# Nanobody substitutions against a Shinella DUF982 domain-containing protein

Target: MPTTHWNRKLGILLPGALRPRFIEDIGNAMYVLAELWPVTYGKAYQRALAFCARALEGRGSAVRARLAFIAAAREARVQIVS

Starting nanobody (numbered sequentially, not by an antibody scheme): EVQLVESGGGLVQAGESLRLSCAASGSDSDFYSVGWYRQPPGKQREGVAAIIIEWYGIYAESVKGRFAISKANAKNTVYLQMNSLRPEDTAVYYCKVLQGPSSYWGQGTQVTVSS

All structures and binding effects here are computed, not measured.

## I53V/P101A

Problem: The binder's I53, in CDR2, packs against target A53, L56 and E57, while P101, in CDR3, meets target Q46. What does I53V/P101A do?

Solution: This candidate is expected to be a stronger binder and is carried forward. V53 keeps all three partners, and A101 rests on target Y45. Shedding proline may relax the loop, but neither substitution is tested alone.

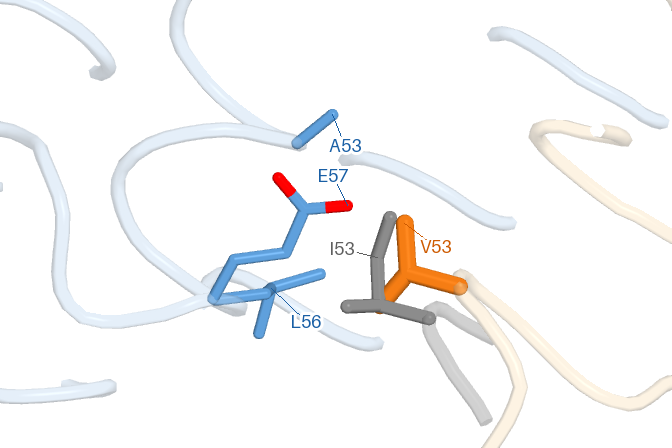
I53V beside target A53, L56 and E57, with the old side chain gray, the new one orange and target residues blue. The close-ups each come from a single predicted structure, whose polar contacts are dashed; only those that persist from model to model count as bonds in the text.

## G100W

Problem: G100, in CDR3, only grazes target L49. How does tryptophan fare there?

Solution: The calculation disfavors it, so G100 stays. W100 also just brushes L49, adding bulk without useful packing, though the contacts do not explain the loss.

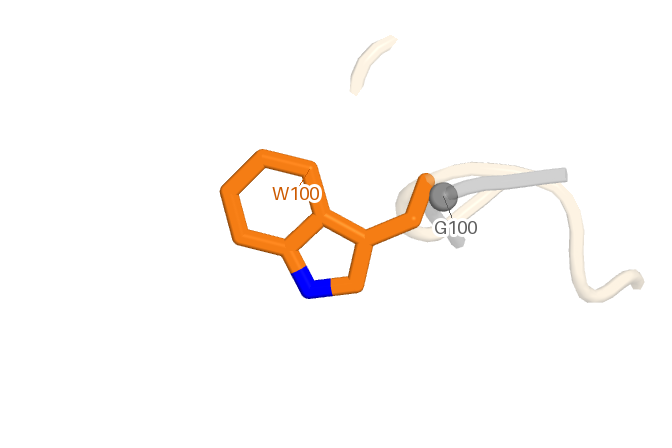
G100W, with no target residue close enough to draw.

## S33Y

Problem: S33, in CDR1, hydrogen-bonds to target E35. What follows from S33Y?

Solution: A stronger binder is expected, and Y33 is kept. It retains the hydrogen bond and packs against target A34 and E35. Nearby, binder I52 gains contact with target G27 and L56, while binder K96 loses a backbone hydrogen bond to A34, among other shifts. Tyrosine probably helps by adding a packing surface while still offering a hydroxyl.

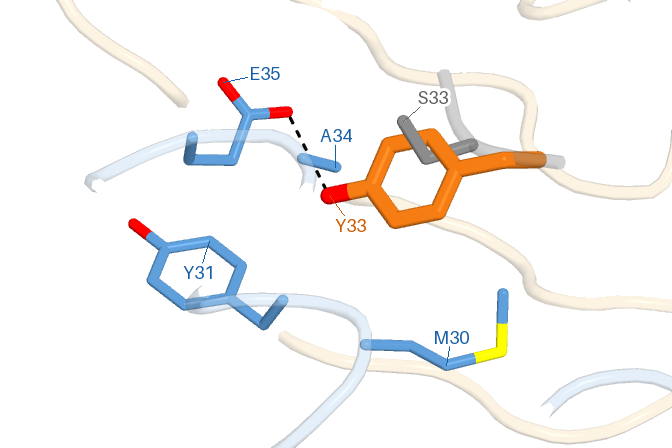
S33Y with target M30, Y31, A34 and E35.

## Y56S/A101N

Problem: Y56, in CDR2, hydrogen-bonds to target D25 and lies against D25 and G27. Binder A101 touches target Y45 and Q46. How does Y56S/A101N compare?

Solution: It is expected to be a much weaker binder and is dropped. No reliable binding mode emerges. Losing the aromatic ring is a plausible cause, but this pair cannot separate the two effects.

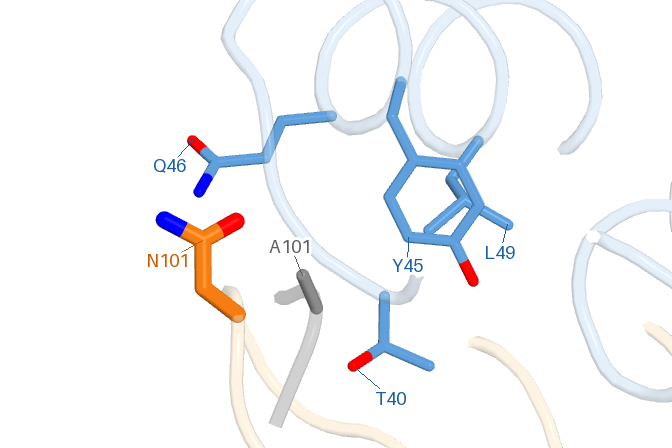
A101N laid onto the earlier design's pose, with target T40, Y45, Q46 and L49.

## I58Q

Problem: I58, in CDR2, leans on target Y31. What happens with glutamine?

Solution: The candidate is disfavored by the calculation, and I58 remains. Q58 still reaches Y31, but a polar amide probably suits that ring less well than a branched hydrocarbon does.

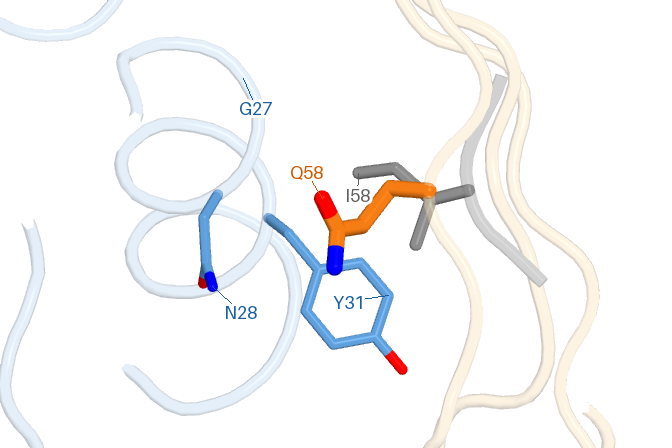
I58Q near target G27, N28 and Y31.

## Y33W/I52F/V53E

Problem: Binder Y33 engages target A34 and E35. In CDR2, I52 touches target G27, M30 and L56, and V53 touches target A53, L56 and E57. What does Y33W/I52F/V53E do?

Solution: The calculation strongly disfavors it, and all three are discarded. The model cannot place this binder with confidence. Larger rings may crowd the target's helices, and glutamate may repel its E57, but no single cause is isolated.

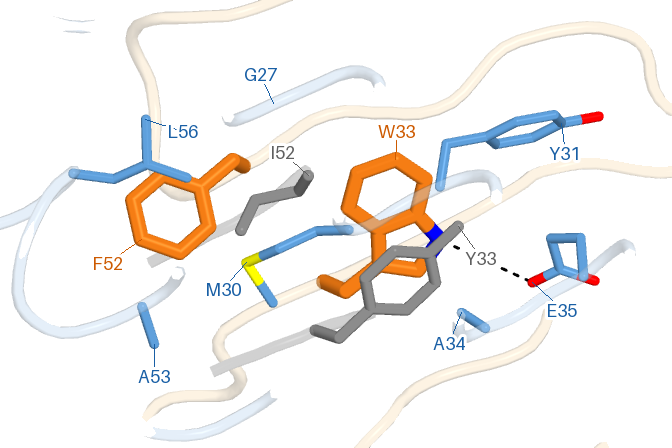
Y33W and I52F with target G27, M30, Y31, A34, E35, A53 and L56.

## G100D

Problem: Binder G100 has only glancing contact with target L49. Does aspartate change anything?

Solution: Predicted binding is about the same, and the best design so far keeps glycine. D100 merely skims target Q46, so its charge apparently finds little to attract or repel.

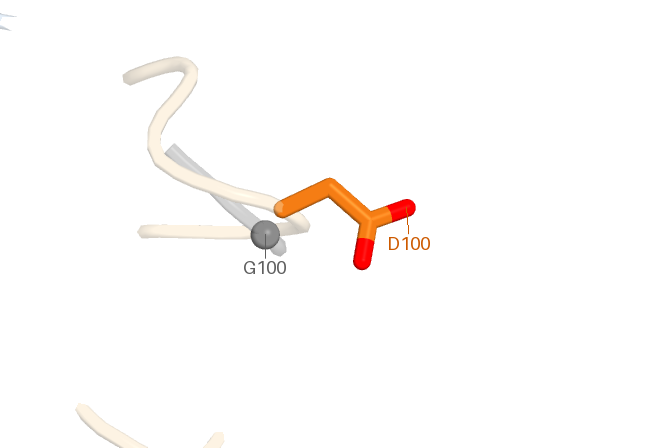
G100D, with no target residue near enough to show.

## I52A

Problem: Binder I52 sits against target G27, M30 and L56. What is the effect of trimming it to alanine?

Solution: A much weaker binder is expected, so I52 stays. The pose becomes uncertain, probably because one methyl group cannot fill this hydrophobic patch.

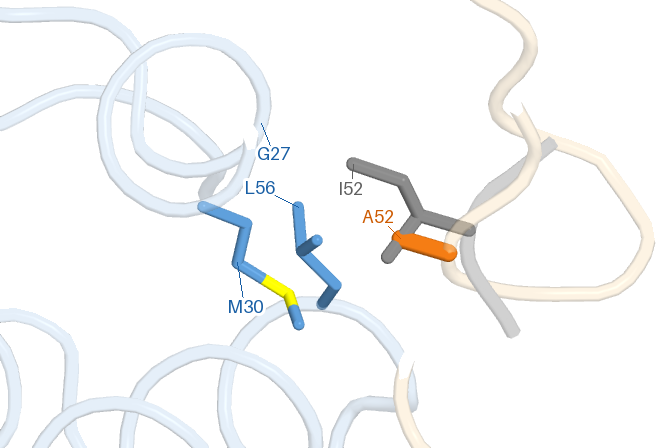
I52A with target G27, M30 and L56.

## I52A/W55G

Problem: Near I52 and its hydrophobic patch, binder W55 packs against target M1, P2 and T4 and hydrogen-bonds to the backbone of target L56. How does I52A/W55G fare?

Solution: It is heavily disfavored by the calculation and set aside, with no dependable pose. I52A alone is similarly damaging, so this says little about W55G.

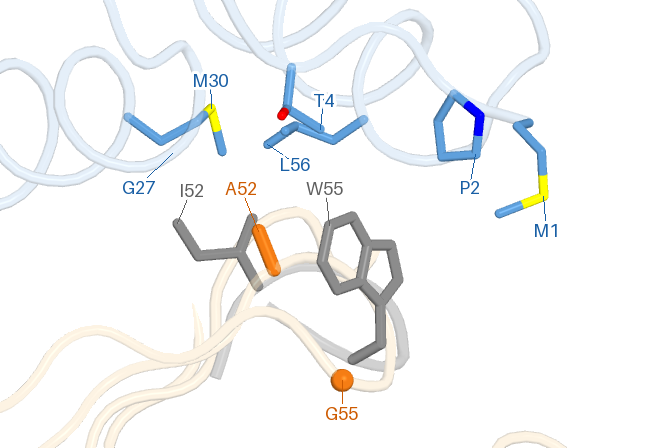
I52A and W55G with target M1, P2, T4, G27, M30 and L56.

## Y56D

Problem: Binder Y56 covers target D25 and G27 and hydrogen-bonds to D25. What does aspartate do here?

Solution: This candidate is expected to be a far weaker binder and is not kept. No convincing complex is modelled. The ring's packing is presumably lost, and a carboxylate may also repel D25.

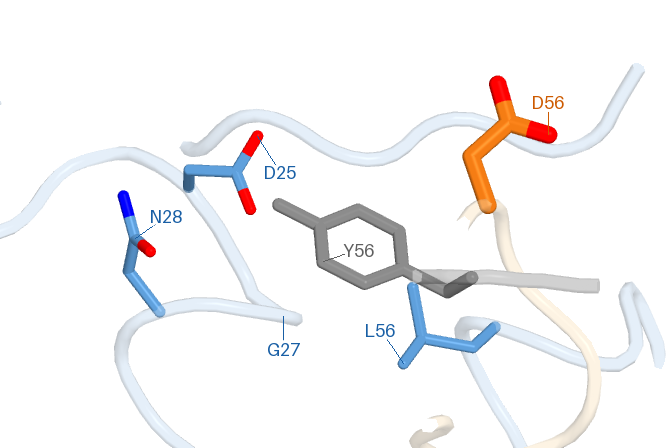
Y56D laid onto the earlier design's pose, with target D25, G27, N28 and L56.

## Y56S

Problem: Serine, like binder Y56, has a hydroxyl to offer target D25. How does Y56S fare alone?

Solution: The calculation strongly disfavors it, and tyrosine stays. The pose is again unreliable, so this substitution suffices to account for the Y56S/A101N result. With both serine and aspartate faring poorly, tyrosine's reach and flat surface probably matter.

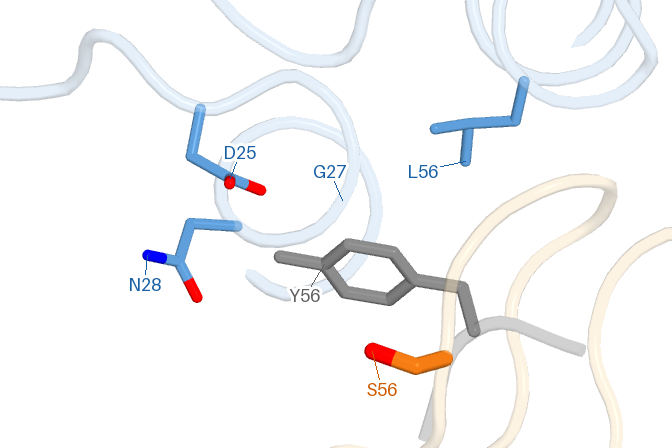
Y56S laid onto the earlier design's pose, with target D25, G27, N28 and L56.

## D28T

Problem: Binder D28, in CDR1, has no lasting contact with the target. What does D28T do?

Solution: It is favored by the calculation and joins the best design so far. T28 makes no regular contact either, so the contacts offer no explanation. Loop shape, or less negative charge facing a site with several acidic residues, might contribute.

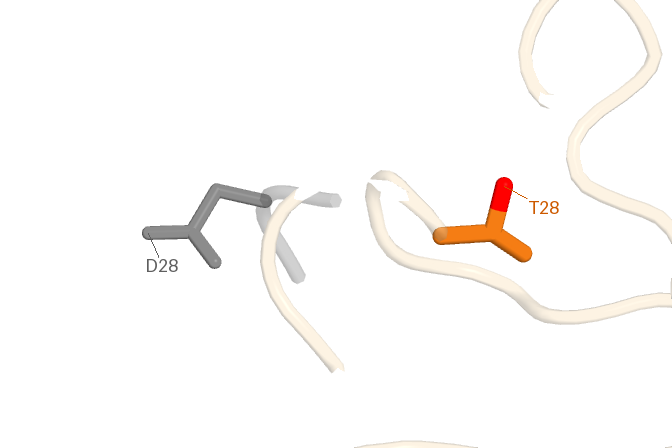
D28T, with the old binder laid onto the new pose and no target residue close enough to draw.

## I52A/E54G/S103H

Problem: Binder I52 touches target G27, M30 and L56, whereas E54 in CDR2 and S103 in CDR3 have no consistent partners. How does I52A/E54G/S103H compare?

Solution: A far weaker binder is expected, and none of the three is kept. H103 packs against target A34 and T40 and hydrogen-bonds to Y45, while G54 grazes target L56. However, A52 retains only M30, and binder W55 loses M1, T4 and its hydrogen bond to L56. The new contacts apparently cannot offset a loosened CDR2.

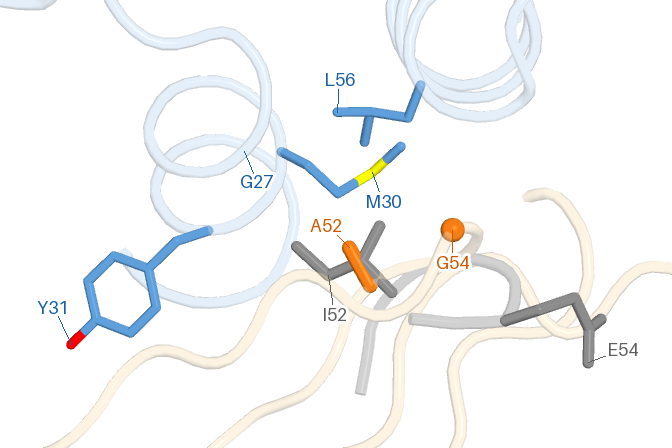
I52A and E54G with target G27, M30, Y31 and L56.

## W55G

Problem: Binder W55 links the target's N-terminal M1, P2 and T4 with its L56 backbone. What happens with W55G alone?

Solution: The candidate is strongly disfavored by the calculation, with no trustworthy pose, so W55 remains. Glycine lacks both the broad ring and the indole NH that probably anchor this loop.

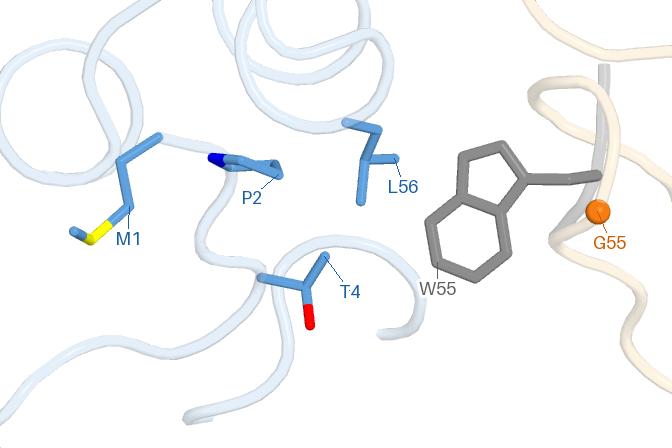
W55G with target M1, P2, T4 and L56.

## W55F/K96R/L98I

Problem: Binder W55 contacts the target's N-terminus and L56. In CDR3, K96 forms a salt bridge with target E35, and L98 rests on target A34. What do these three chemically conservative substitutions do?

Solution: Together they are expected to give a much weaker binder, and they are dropped. No well-defined pose emerges. Phenylalanine cannot donate tryptophan's hydrogen bond, but the reshaped side chains at 96 and 98 could also be responsible.

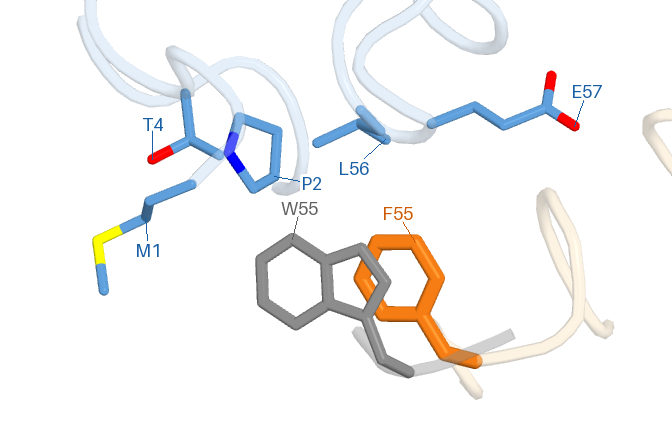
W55F with target M1, P2, T4, L56 and E57.

## Y32K/I52V/G100Y

Problem: Y32, in CDR1, packs against target M30, L49 and A53. Binder I52 meets target G27, M30 and L56, and G100 brushes target L49. How does Y32K/I52V/G100Y fare?

Solution: The calculation favors it, and all three are carried forward. K32 keeps A53 and forms a salt bridge with target E57, while binder Y33 gains packing on M30. V52 holds M30 and L56, and Y100 only skims L49. The charge pair is a plausible source of the gain, though no substitution is isolated.

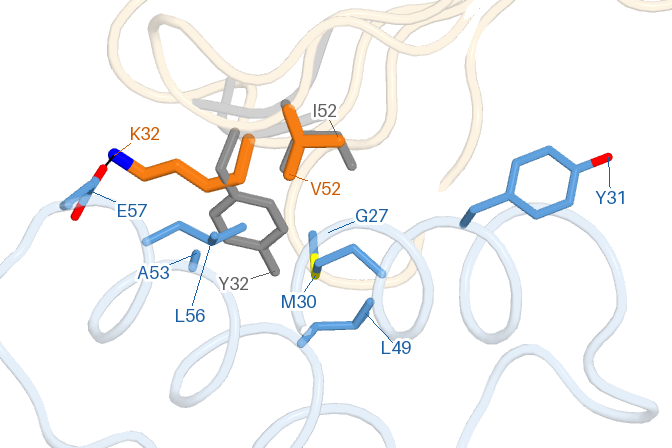
I52V and Y32K with target G27, M30, Y31, L49, A53, L56 and E57.

## The resulting design

The best design overall carries D28T/Y32K/S33Y/I52V/I53V/G100Y/P101A. It is expected to be a much stronger binder than the start, and its interface is modelled with confidence.

Final sequence: EVQLVESGGGLVQAGESLRLSCAASGSTSDFKYVGWYRQPPGKQREGVAAIVVEWYGIYAESVKGRFAISKANAKNTVYLQMNSLRPEDTAVYYCKVLQYASSYWGQGTQVTVSS

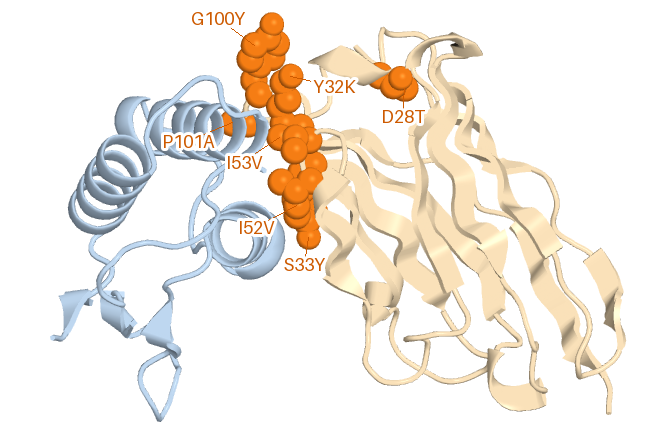
The whole final complex, with the target pale blue, the binder pale orange and side chains that differ from the start as orange spheres.

## What this target wants

The predictions favor a hydrophobic CDR2 on the target's helices: isoleucine or valine at binder positions 52 and 53, covering target M30, A53 and L56, and isoleucine at 58 against target Y31. Binder W55 and Y56 combine ring packing with hydrogen bonds to the target's L56 backbone and D25, respectively.

The target's glutamates appear to want hydrogen-bond donors and positive charges. E35 pairs with binder Y33, framework Y37 and K96, and E57 with K32, although that lysine is tested only in combination. Binder L98 and A101 add nonpolar contact around target A34, L49 and Y45, and threonine is favored over aspartate at binder position 28.

The predictions argue against alanine at binder position 52, glycine at 55, short polar residues at 56 and glutamine at 58. Position 100 offers little contact and accepts several residues, though tryptophan is disfavored there.